Antibody Replacements at a Basic Surface of a Plant uL30-like Protein

The target is a seed-plant protein containing the ferredoxin-like fold of large ribosomal subunit protein uL30: MSAVSELDFVRMKNRVKLRKSTLSNPESKLLFVIRIHGSKDMHPRTRKTLHLLRLRQIFDGVFLKANQATLNMLLRVEPFVTYGYPNLKNVKELVYKKGTGKVDKQRVPLTDNNLIEQALGSHGVICLEDIVHEIATVGPHFKETTSFLYPFKLKKPEDGVLHKKKRPYKDGGDTGNREDKINDLISMMN

The starting binder is an antibody Fv: VH: EVQLVQSGAEVKKPGASVKVSCKASGYDFLEILYHWVRQAPGQGLEWIGYIHPKYDLITYRRKFQGRVTMTADTSTSTVYMELSSLRSEDTAVYYCARDDEDISSIIFAYWGQGTLVTVSS VL: DVQVTQSPSSLSASVGDRVTITCRSSQSLTDSDGISYLSWYLHKPGKAPQLLIYEASNRASGVPDRFSGSGSGTDFTLTISSLQPEDFATYYCQQSYDLPSTFGQGTKVEIK

The predicted pose of the binder on its target:
Amino acid sequence: MSAVSELDFVRMKNRVKLRKSTLSNPESKLLFVIRIHGSKDMHPRTRKTLHLLRLRQIFDGVFLKANQATLNMLLRVEPFVTYGYPNLKNVKELVYKKGTGKVDKQRVPLTDNNLIEQALGSHGVICLEDIVHEIATVGPHFKETTSFLYPFKLKKPEDGVLHKKKRPYKDGGDTGNREDKINDLISMMN
Amino acid sequence: EVQLVQSGAEVKKPGASVKVSCKASGYDFLEILYHWVRQAPGQGLEWIGYIHPKYDLITYRRKFQGRVTMTADTSTSTVYMELSSLRSEDTAVYYCARDDEDISSIIFAYWGQGTLVTVSS
Amino acid sequence: DVQVTQSPSSLSASVGDRVTITCRSSQSLTDSDGISYLSWYLHKPGKAPQLLIYEASNRASGVPDRFSGSGSGTDFTLTISSLQPEDFATYYCQQSYDLPSTFGQGTKVEIK
Repeated sequence: MSAVSELDFVRMKNRVKLRKSTLSNPESKLLFVIRIHGSKDMHPRTRKTLHLLRLRQIFDGVFLKANQATLNMLLRVEPFVTYGYPNLKNVKELVYKKGTGKVDKQRVPLTDNNLIEQALGSHGVICLEDIVHEIATVGPHFKETTSFLYPFKLKKPEDGVLHKKKRPYKDGGDTGNREDKINDLISMMN
Repeated sequence: EVQLVQSGAEVKKPGASVKVSCKASGYDFLEILYHWVRQAPGQGLEWIGYIHPKYDLITYRRKFQGRVTMTADTSTSTVYMELSSLRSEDTAVYYCARDDEDISSIIFAYWGQGTLVTVSS
Repeated sequence: DVQVTQSPSSLSASVGDRVTITCRSSQSLTDSDGISYLSWYLHKPGKAPQLLIYEASNRASGVPDRFSGSGSGTDFTLTISSLQPEDFATYYCQQSYDLPSTFGQGTKVEIK
């Protein structure tokens, strides 16, 4: 695949995202958001918005539905997060490797489908594959499914991956939308 | 000055639905979390859920999931809570409450006057 | 869910007494930045609840100096240094560290 083809793909995804954001808030586009900076120089409103996103600790990650509302939240927290469009491989690997759910006051690994069915069975989500499917397709029960999951606790990436100044990814830094390049980062941090 | 004015008392039969309104005055309706909290007779306070109008962020306590719907109307600065399939144990005073945007924690900084919902045969 | 439990469930005290109410959480409510997500409310029958203390120790606007809060982690205290007749009420602690936000069962303070 040529560099030109990759660039055209990125621009096509950007056009679709921008059109959906300006014309309607489509609920079919998936984001993965990673908190990459601590609390230094953080405004109280930004801290609250990170809390609402459940990005409480550095290297926490969450899935979000892309729409005008969530994009507005991401604008507020942009200096502290990076995000992009996770592919199916990474969605599956995140859920299978690091997926945990809220069960009886505990953070529980998703190794027992009975626990999934108990929590999400009323929505037709009864196993790990159903969770992956709801997330990857931004299904009708996306909110219930992602709310059942705890934020993903990712490992610190190797030195040199996130050592740039607090600048947007598009400007050579680390923050904000990195589109499909989020998948490289997810692979390093999962 | 921040004021939250709720709709009036309601009497409902089991199985019905109720929709309570909460009109906010003051600036920045969109930037603020609105909560719903209830108190059944002789009981303590019980959080139902919240809505953030700007972010369209809505979260319900699990026991109400499937029966409660929260909405906001930005043109009238009003939040709503609708509770369906009412039971006698849903008899309570329902409060809306507003967060404070300049405080890091989620707090119930301002409260509406309360709306009594009575569910009886 | 994070549980918060108050002690005592009720108490009787005279005007001028020092009153202490405790709130214990099933998990720490203090984040890595030192912010404690614990608030205290006053509730009188027929009236809306009133915020007294937020983030464990910060007095809300308009709340008299006799009300103070302290604590961190799992143990928190509301203190009324000199009880007044208008302080007859039920007091609630509330955590907002995790969803669902939860209230303590309440402490009824009776003036006698």

The site centres on a target helix bearing Arg45, Arg47, Lys48, His51 and Leu52, with Arg56, Met73 and Arg76 nearby. Binder residues carry H: for the heavy chain or L: for the light chain, and target residues have no prefix. Numbering runs sequentially along each chain. All structures and outcomes here are predictions from a structural model, plausible but untested by experiment.

1. Q: The starting binder is the first working design. What does the replacement H:Y55F, in CDR-H2, do to it?

A: Predicted binding is far weaker. H:Tyr55 rests against Asn72 and Met73 and hydrogen-bonds to Arg76, whereas the mutant cannot be placed reliably on the target. Phenylalanine keeps the ring and lacks only the hydroxyl, so that group seems important, though not necessarily through this particular bond.

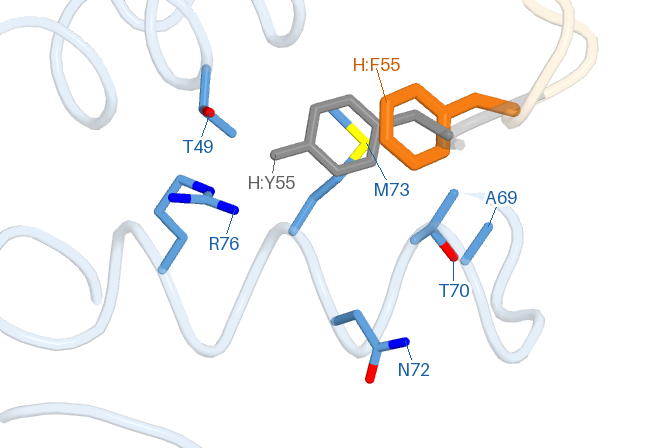
H:Y55F, with the old side chain gray, the new one orange, and target residues including Asn72, Met73 and Arg76 blue. Here and below, any dashes link polar atoms that lie close in one sampled model; the text goes by what most predictions agree on, which may be fewer bonds.

2. Q: How does L:D33K, in CDR-L1, compare with the working design?

A: It is inferior by the score. L:Asp33 forms a hydrogen bond with Ser39 and a salt bridge with Arg47. The lysine lies against His43 instead, in a different binding pose, perhaps because a positive charge is unwelcome beside Arg47.

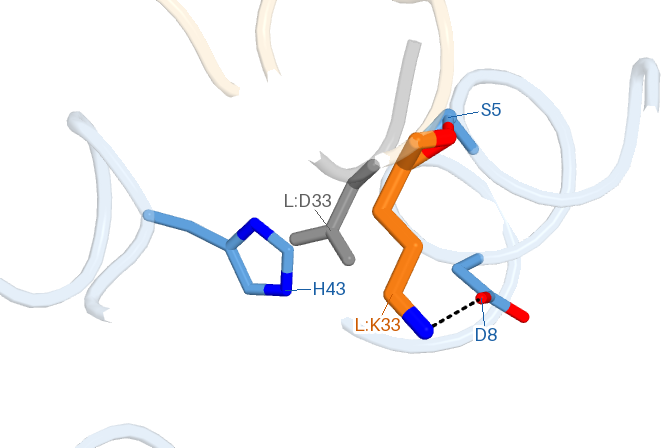
L:D33K with target Ser5, Asp8 and His43, the old binder overlaid on the new pose.

3. Q: What happens with L:D33T at the same position?

A: This replacement is predicted to impair binding. Threonine hydrogen-bonds to Arg47, but the salt bridge and the Ser39 bond disappear, as does the bond from H:Tyr55 to Arg76. A small neutral side chain apparently recovers only part of what aspartate supplies.

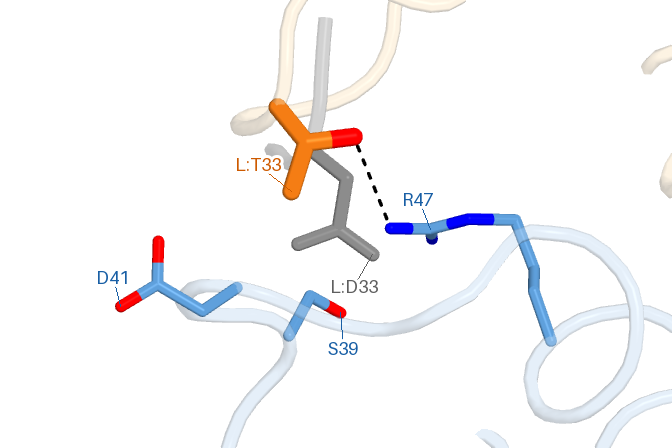
L:D33T with target Ser39, Asp41 and Arg47, the old binder overlaid on the new pose.

4. Q: How does an aromatic replacement there, L:D33Y, fare?

A: Predicted binding is about the same, and the working design stays as it is. Tyrosine trades the bonds to Ser39 and Arg47 for packing against Gly38 and Lys40. Its broad ring may make up for the missing charge.

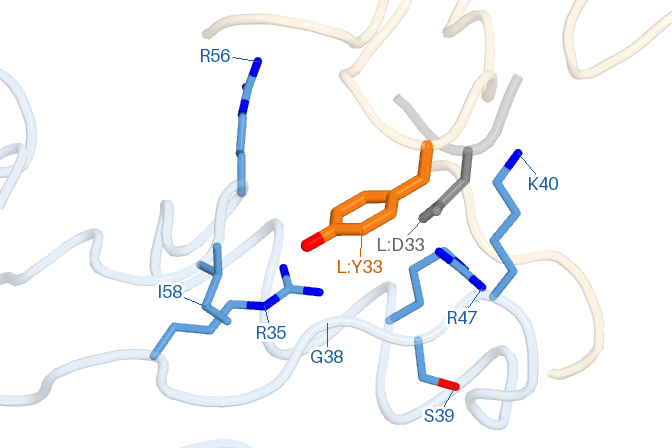
L:D33Y among target residues including Gly38, Ser39, Lys40 and Arg47.

5. Q: What follows from pairing H:Y55F with H:S104P in CDR-H3?

A: The mutant is inferior by the score. In a different pose, H:Phe55 only grazes Leu52 and Ser147, leaving the tyrosine's former partners. H:Ser104 both touches and hydrogen-bonds to Arg47, while proline sits against Arg47 and Lys48 without that bond. Losing either hydroxyl could contribute.

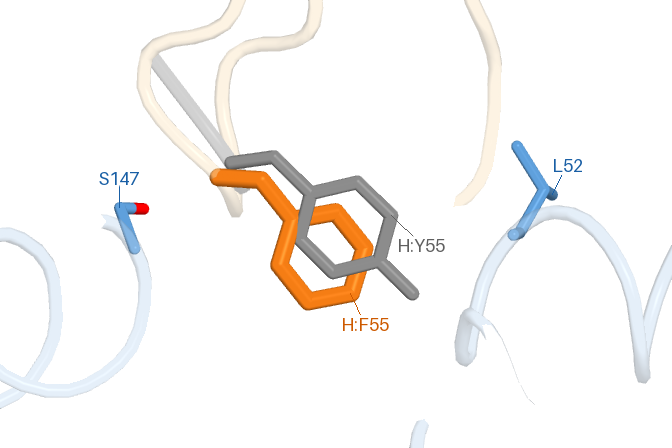
H:Y55F with target Leu52 and Ser147, the old binder overlaid on the new pose.

6. Q: What is the effect of H:I32V, in CDR-H1?

A: Predicted binding is stronger, and this mutant becomes the working design. Neither isoleucine nor valine touches the target consistently, so contacts do not explain the gain. The smaller side chain might let the loop settle differently.

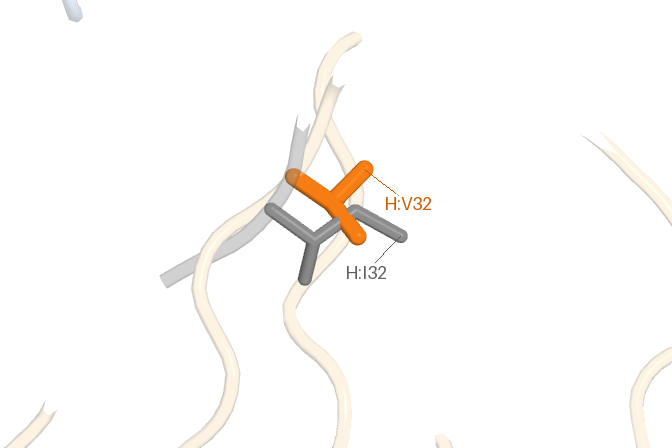
H:I32V, with no target residue near enough to draw.

7. Q: With H:Val32 in place, how does H:Y55F fare?

A: It is far inferior by the score. The tyrosine still meets Asn72, Met73 and Arg76, and with phenylalanine no dependable pose emerges. The preference for the hydroxyl appears to survive the change in CDR-H1.

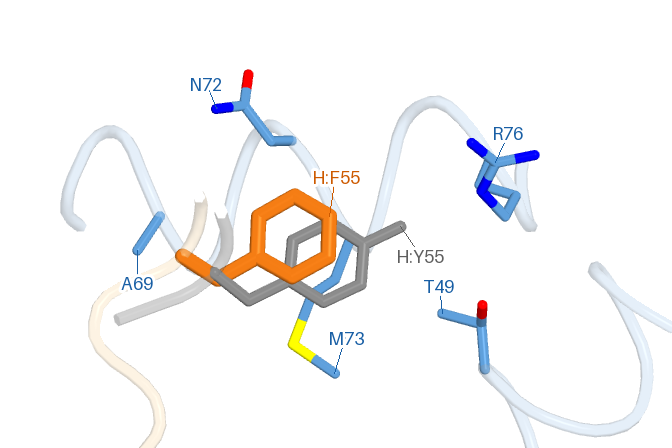
H:Y55F overlaid on the earlier design's pose, near target Asn72, Met73 and Arg76.

8. Q: What does H:D99H do in CDR-H3?

A: It is predicted to impair binding greatly. H:Asp99 forms a salt bridge with Lys48, where histidine offers a hydrogen bond and packing. The pose shifts, adding contacts with Leu52, Arg56 and Gln57 but breaking backbone hydrogen bonds from H:Ser105 to Lys48 and from L:Tyr97 to His51. The added contacts seem a poor substitute for a well-placed charge pair.

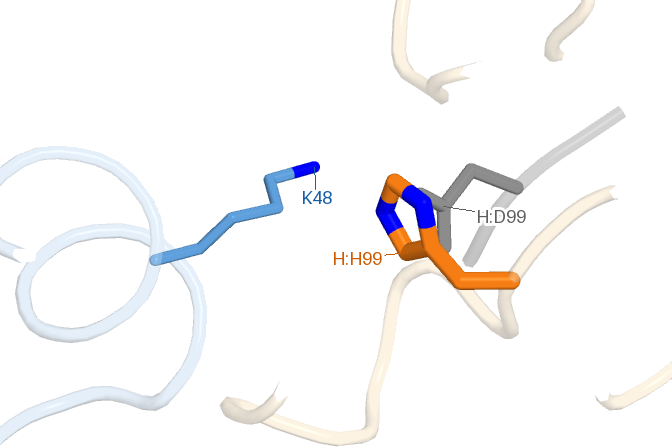
H:D99H beside target Lys48.

9. Q: How does the combination of H:E101H in CDR-H3 and L:D33L in CDR-L1 compare?

A: Predicted binding is much weaker. In the working design, H:Glu101 pairs with Arg45, and L:Asp33 with Arg47 and Ser39. The mutant has no trustworthy placement. Removing two acids from a basic site is a plausible cause, although their shares cannot be separated.

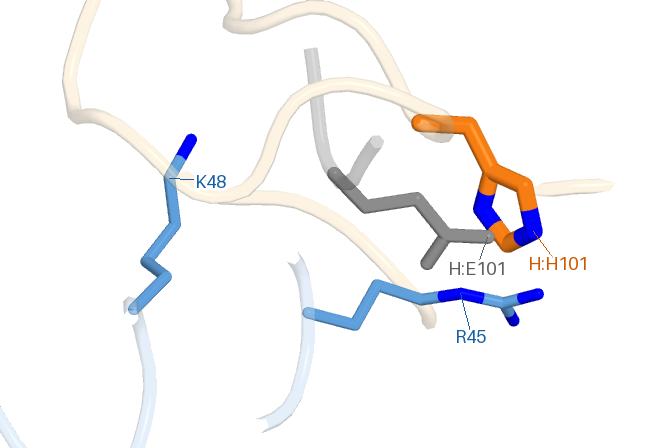
H:E101H overlaid on the earlier design's pose, with target Arg45 and Lys48.

10. Q: What results from H:I58V in CDR-H2 together with H:I106M in CDR-H3?

A: The mutant is roughly level by the score and is not carried forward. H:Val58 keeps the hydrogen bond to Lys143, which uses the binder's backbone and probably depends little on the side chain. H:Met106, like the isoleucine, only brushes Lys48 and Leu52. L:Tyr97 loses contacts with His51 and Arg56, and L:Asp98 its salt bridge to Arg56, at no evident net cost.

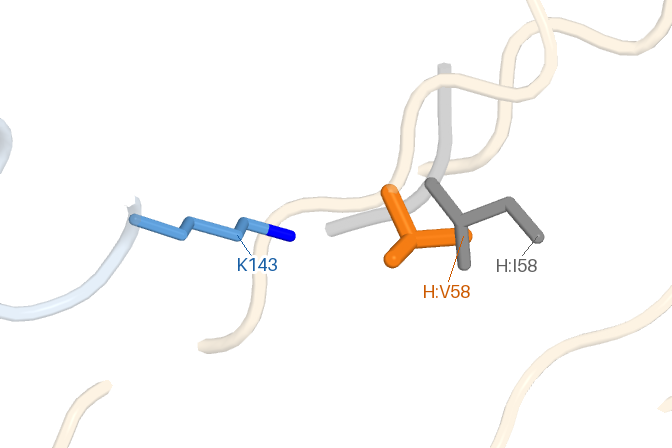
H:I58V beside target Lys143.

11. Q: What happens when CDR-H3 takes both H:D99E and H:S104D?

A: Predicted binding becomes far weaker. The original residues engage Lys48 and Arg47 respectively, but the mutant's position on the target is uncertain. Extra negative charge is therefore not automatically helpful here. The longer glutamate, the bulkier aspartate or both may fit poorly.

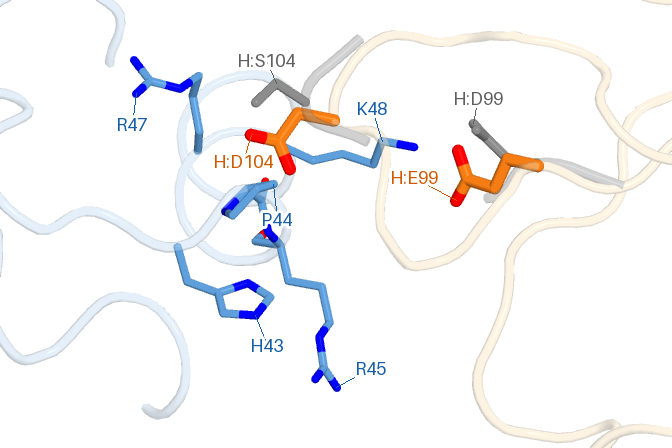
H:D99E and H:S104D overlaid on the earlier design's pose, near target Arg45, Arg47 and Lys48.

12. Q: How does H:S104I fare on its own?

A: By the score, it is far inferior. Serine lies against Arg47 and hydrogen-bonds to it, while isoleucine yields no reliable complex. A branched, nonpolar side chain cannot make that bond and may crowd the helix.

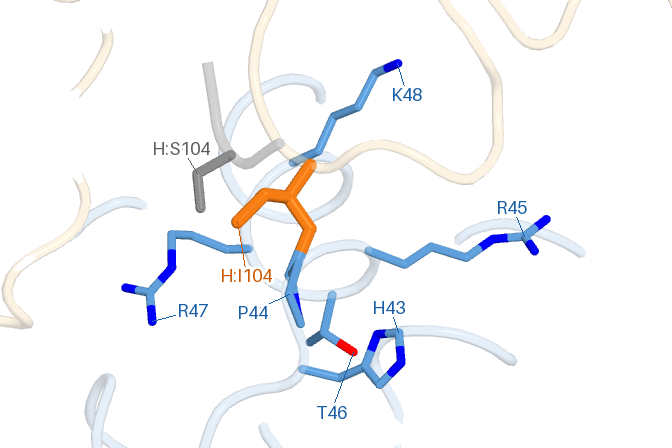
H:S104I beside the target stretch from His43 to Lys48.

13. Q: What is the effect of L:S36N in CDR-L1 combined with L:L99D in CDR-L3?

A: The pair is predicted to improve binding, and both enter the working design. Neither L:Ser36 nor L:Leu99 has a steady target contact beforehand. Afterwards L:Asn36 still has none, and L:Asp99 just reaches Lys102. Elsewhere, H:Ile106 gains contact with His51, L:Gln3 with Lys105 and the L:Thr30 backbone with Gln57, while H:Tyr50 leaves Leu52, H:Tyr55 leaves Asn72 and L:Asp33 loses a hydrogen bond to Ser39. Charge attraction or loop adjustment may help, but neither replacement can be credited alone.

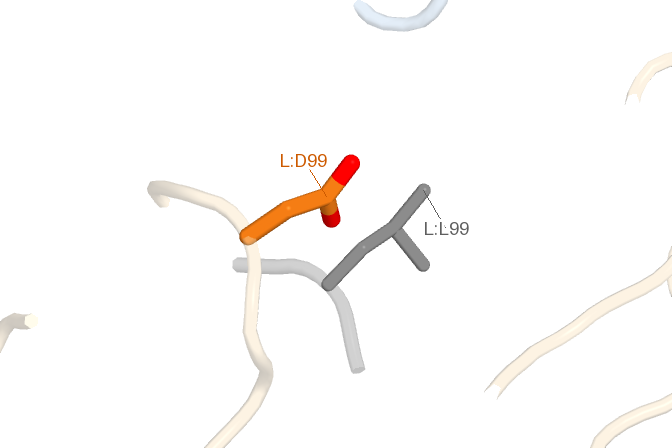
L:L99D, with no target residue near enough to draw.

14. Q: How does H:Y55F behave alongside the altered light chain?

A: Predicted binding is much weaker, so tyrosine stays. H:Tyr55 now rests on Leu52 and Met73, whereas phenylalanine meets Leu53, Thr70 and Met73 in a shifted pose. H:Ser104 loses its bond to Arg47, and H:Ile106 its contact with His51. Since this working design already lacks the tyrosine's bond to Arg76, that bond cannot be the whole explanation. The hydroxyl may influence where the ring settles.

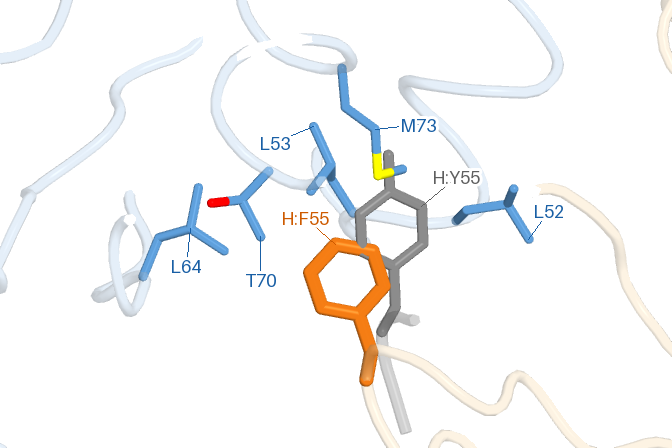
H:Y55F with target residues including Leu53, Thr70 and Met73, the old binder overlaid on the new pose.

The best design carries H:I32V, L:S36N and L:L99D. It is far superior to the start by the score, and its interface is predicted with confidence: VH: EVQLVQSGAEVKKPGASVKVSCKASGYDFLEVLYHWVRQAPGQGLEWIGYIHPKYDLITYRRKFQGRVTMTADTSTSTVYMELSSLRSEDTAVYYCARDDEDISSIIFAYWGQGTLVTVSS VL: DVQVTQSPSSLSASVGDRVTITCRSSQSLTDSDGINYLSWYLHKPGKAPQLLIYEASNRASGVPDRFSGSGSGTDFTLTISSLQPEDFATYYCQQSYDDPSTFGQGTKVEIK

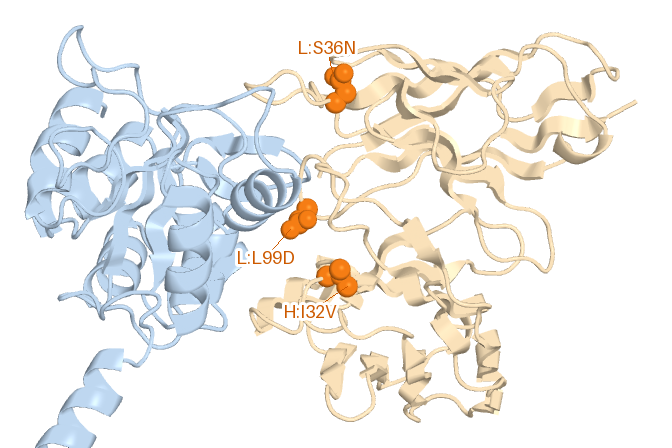
The final complex, with the target pale blue, the binder pale orange and side chains that differ from the start as orange spheres.

The predictions favor precisely placed acids facing this target's basic residues: H:Asp99 at Lys48, H:Glu101 at Arg45, L:Asp31 and L:Asp33 at Arg47, and L:Asp98 at Arg56. Single replacements support H:Asp99 most strongly, while tyrosine can stand in for L:Asp33 in the starting binder. They also favor H:Tyr55 over Leu52 and Met73, with H:Leu33 and H:Leu57 helping to cover Leu52, and small, polar H:Ser104 beside Arg47.

Changes to avoid are phenylalanine for H:Tyr55, histidine for H:Asp99, lysine or threonine for L:Asp33, and bulk at H:Ser104. The predicted gains come from keeping these central residues and adjusting positions that touch the target little or not at all.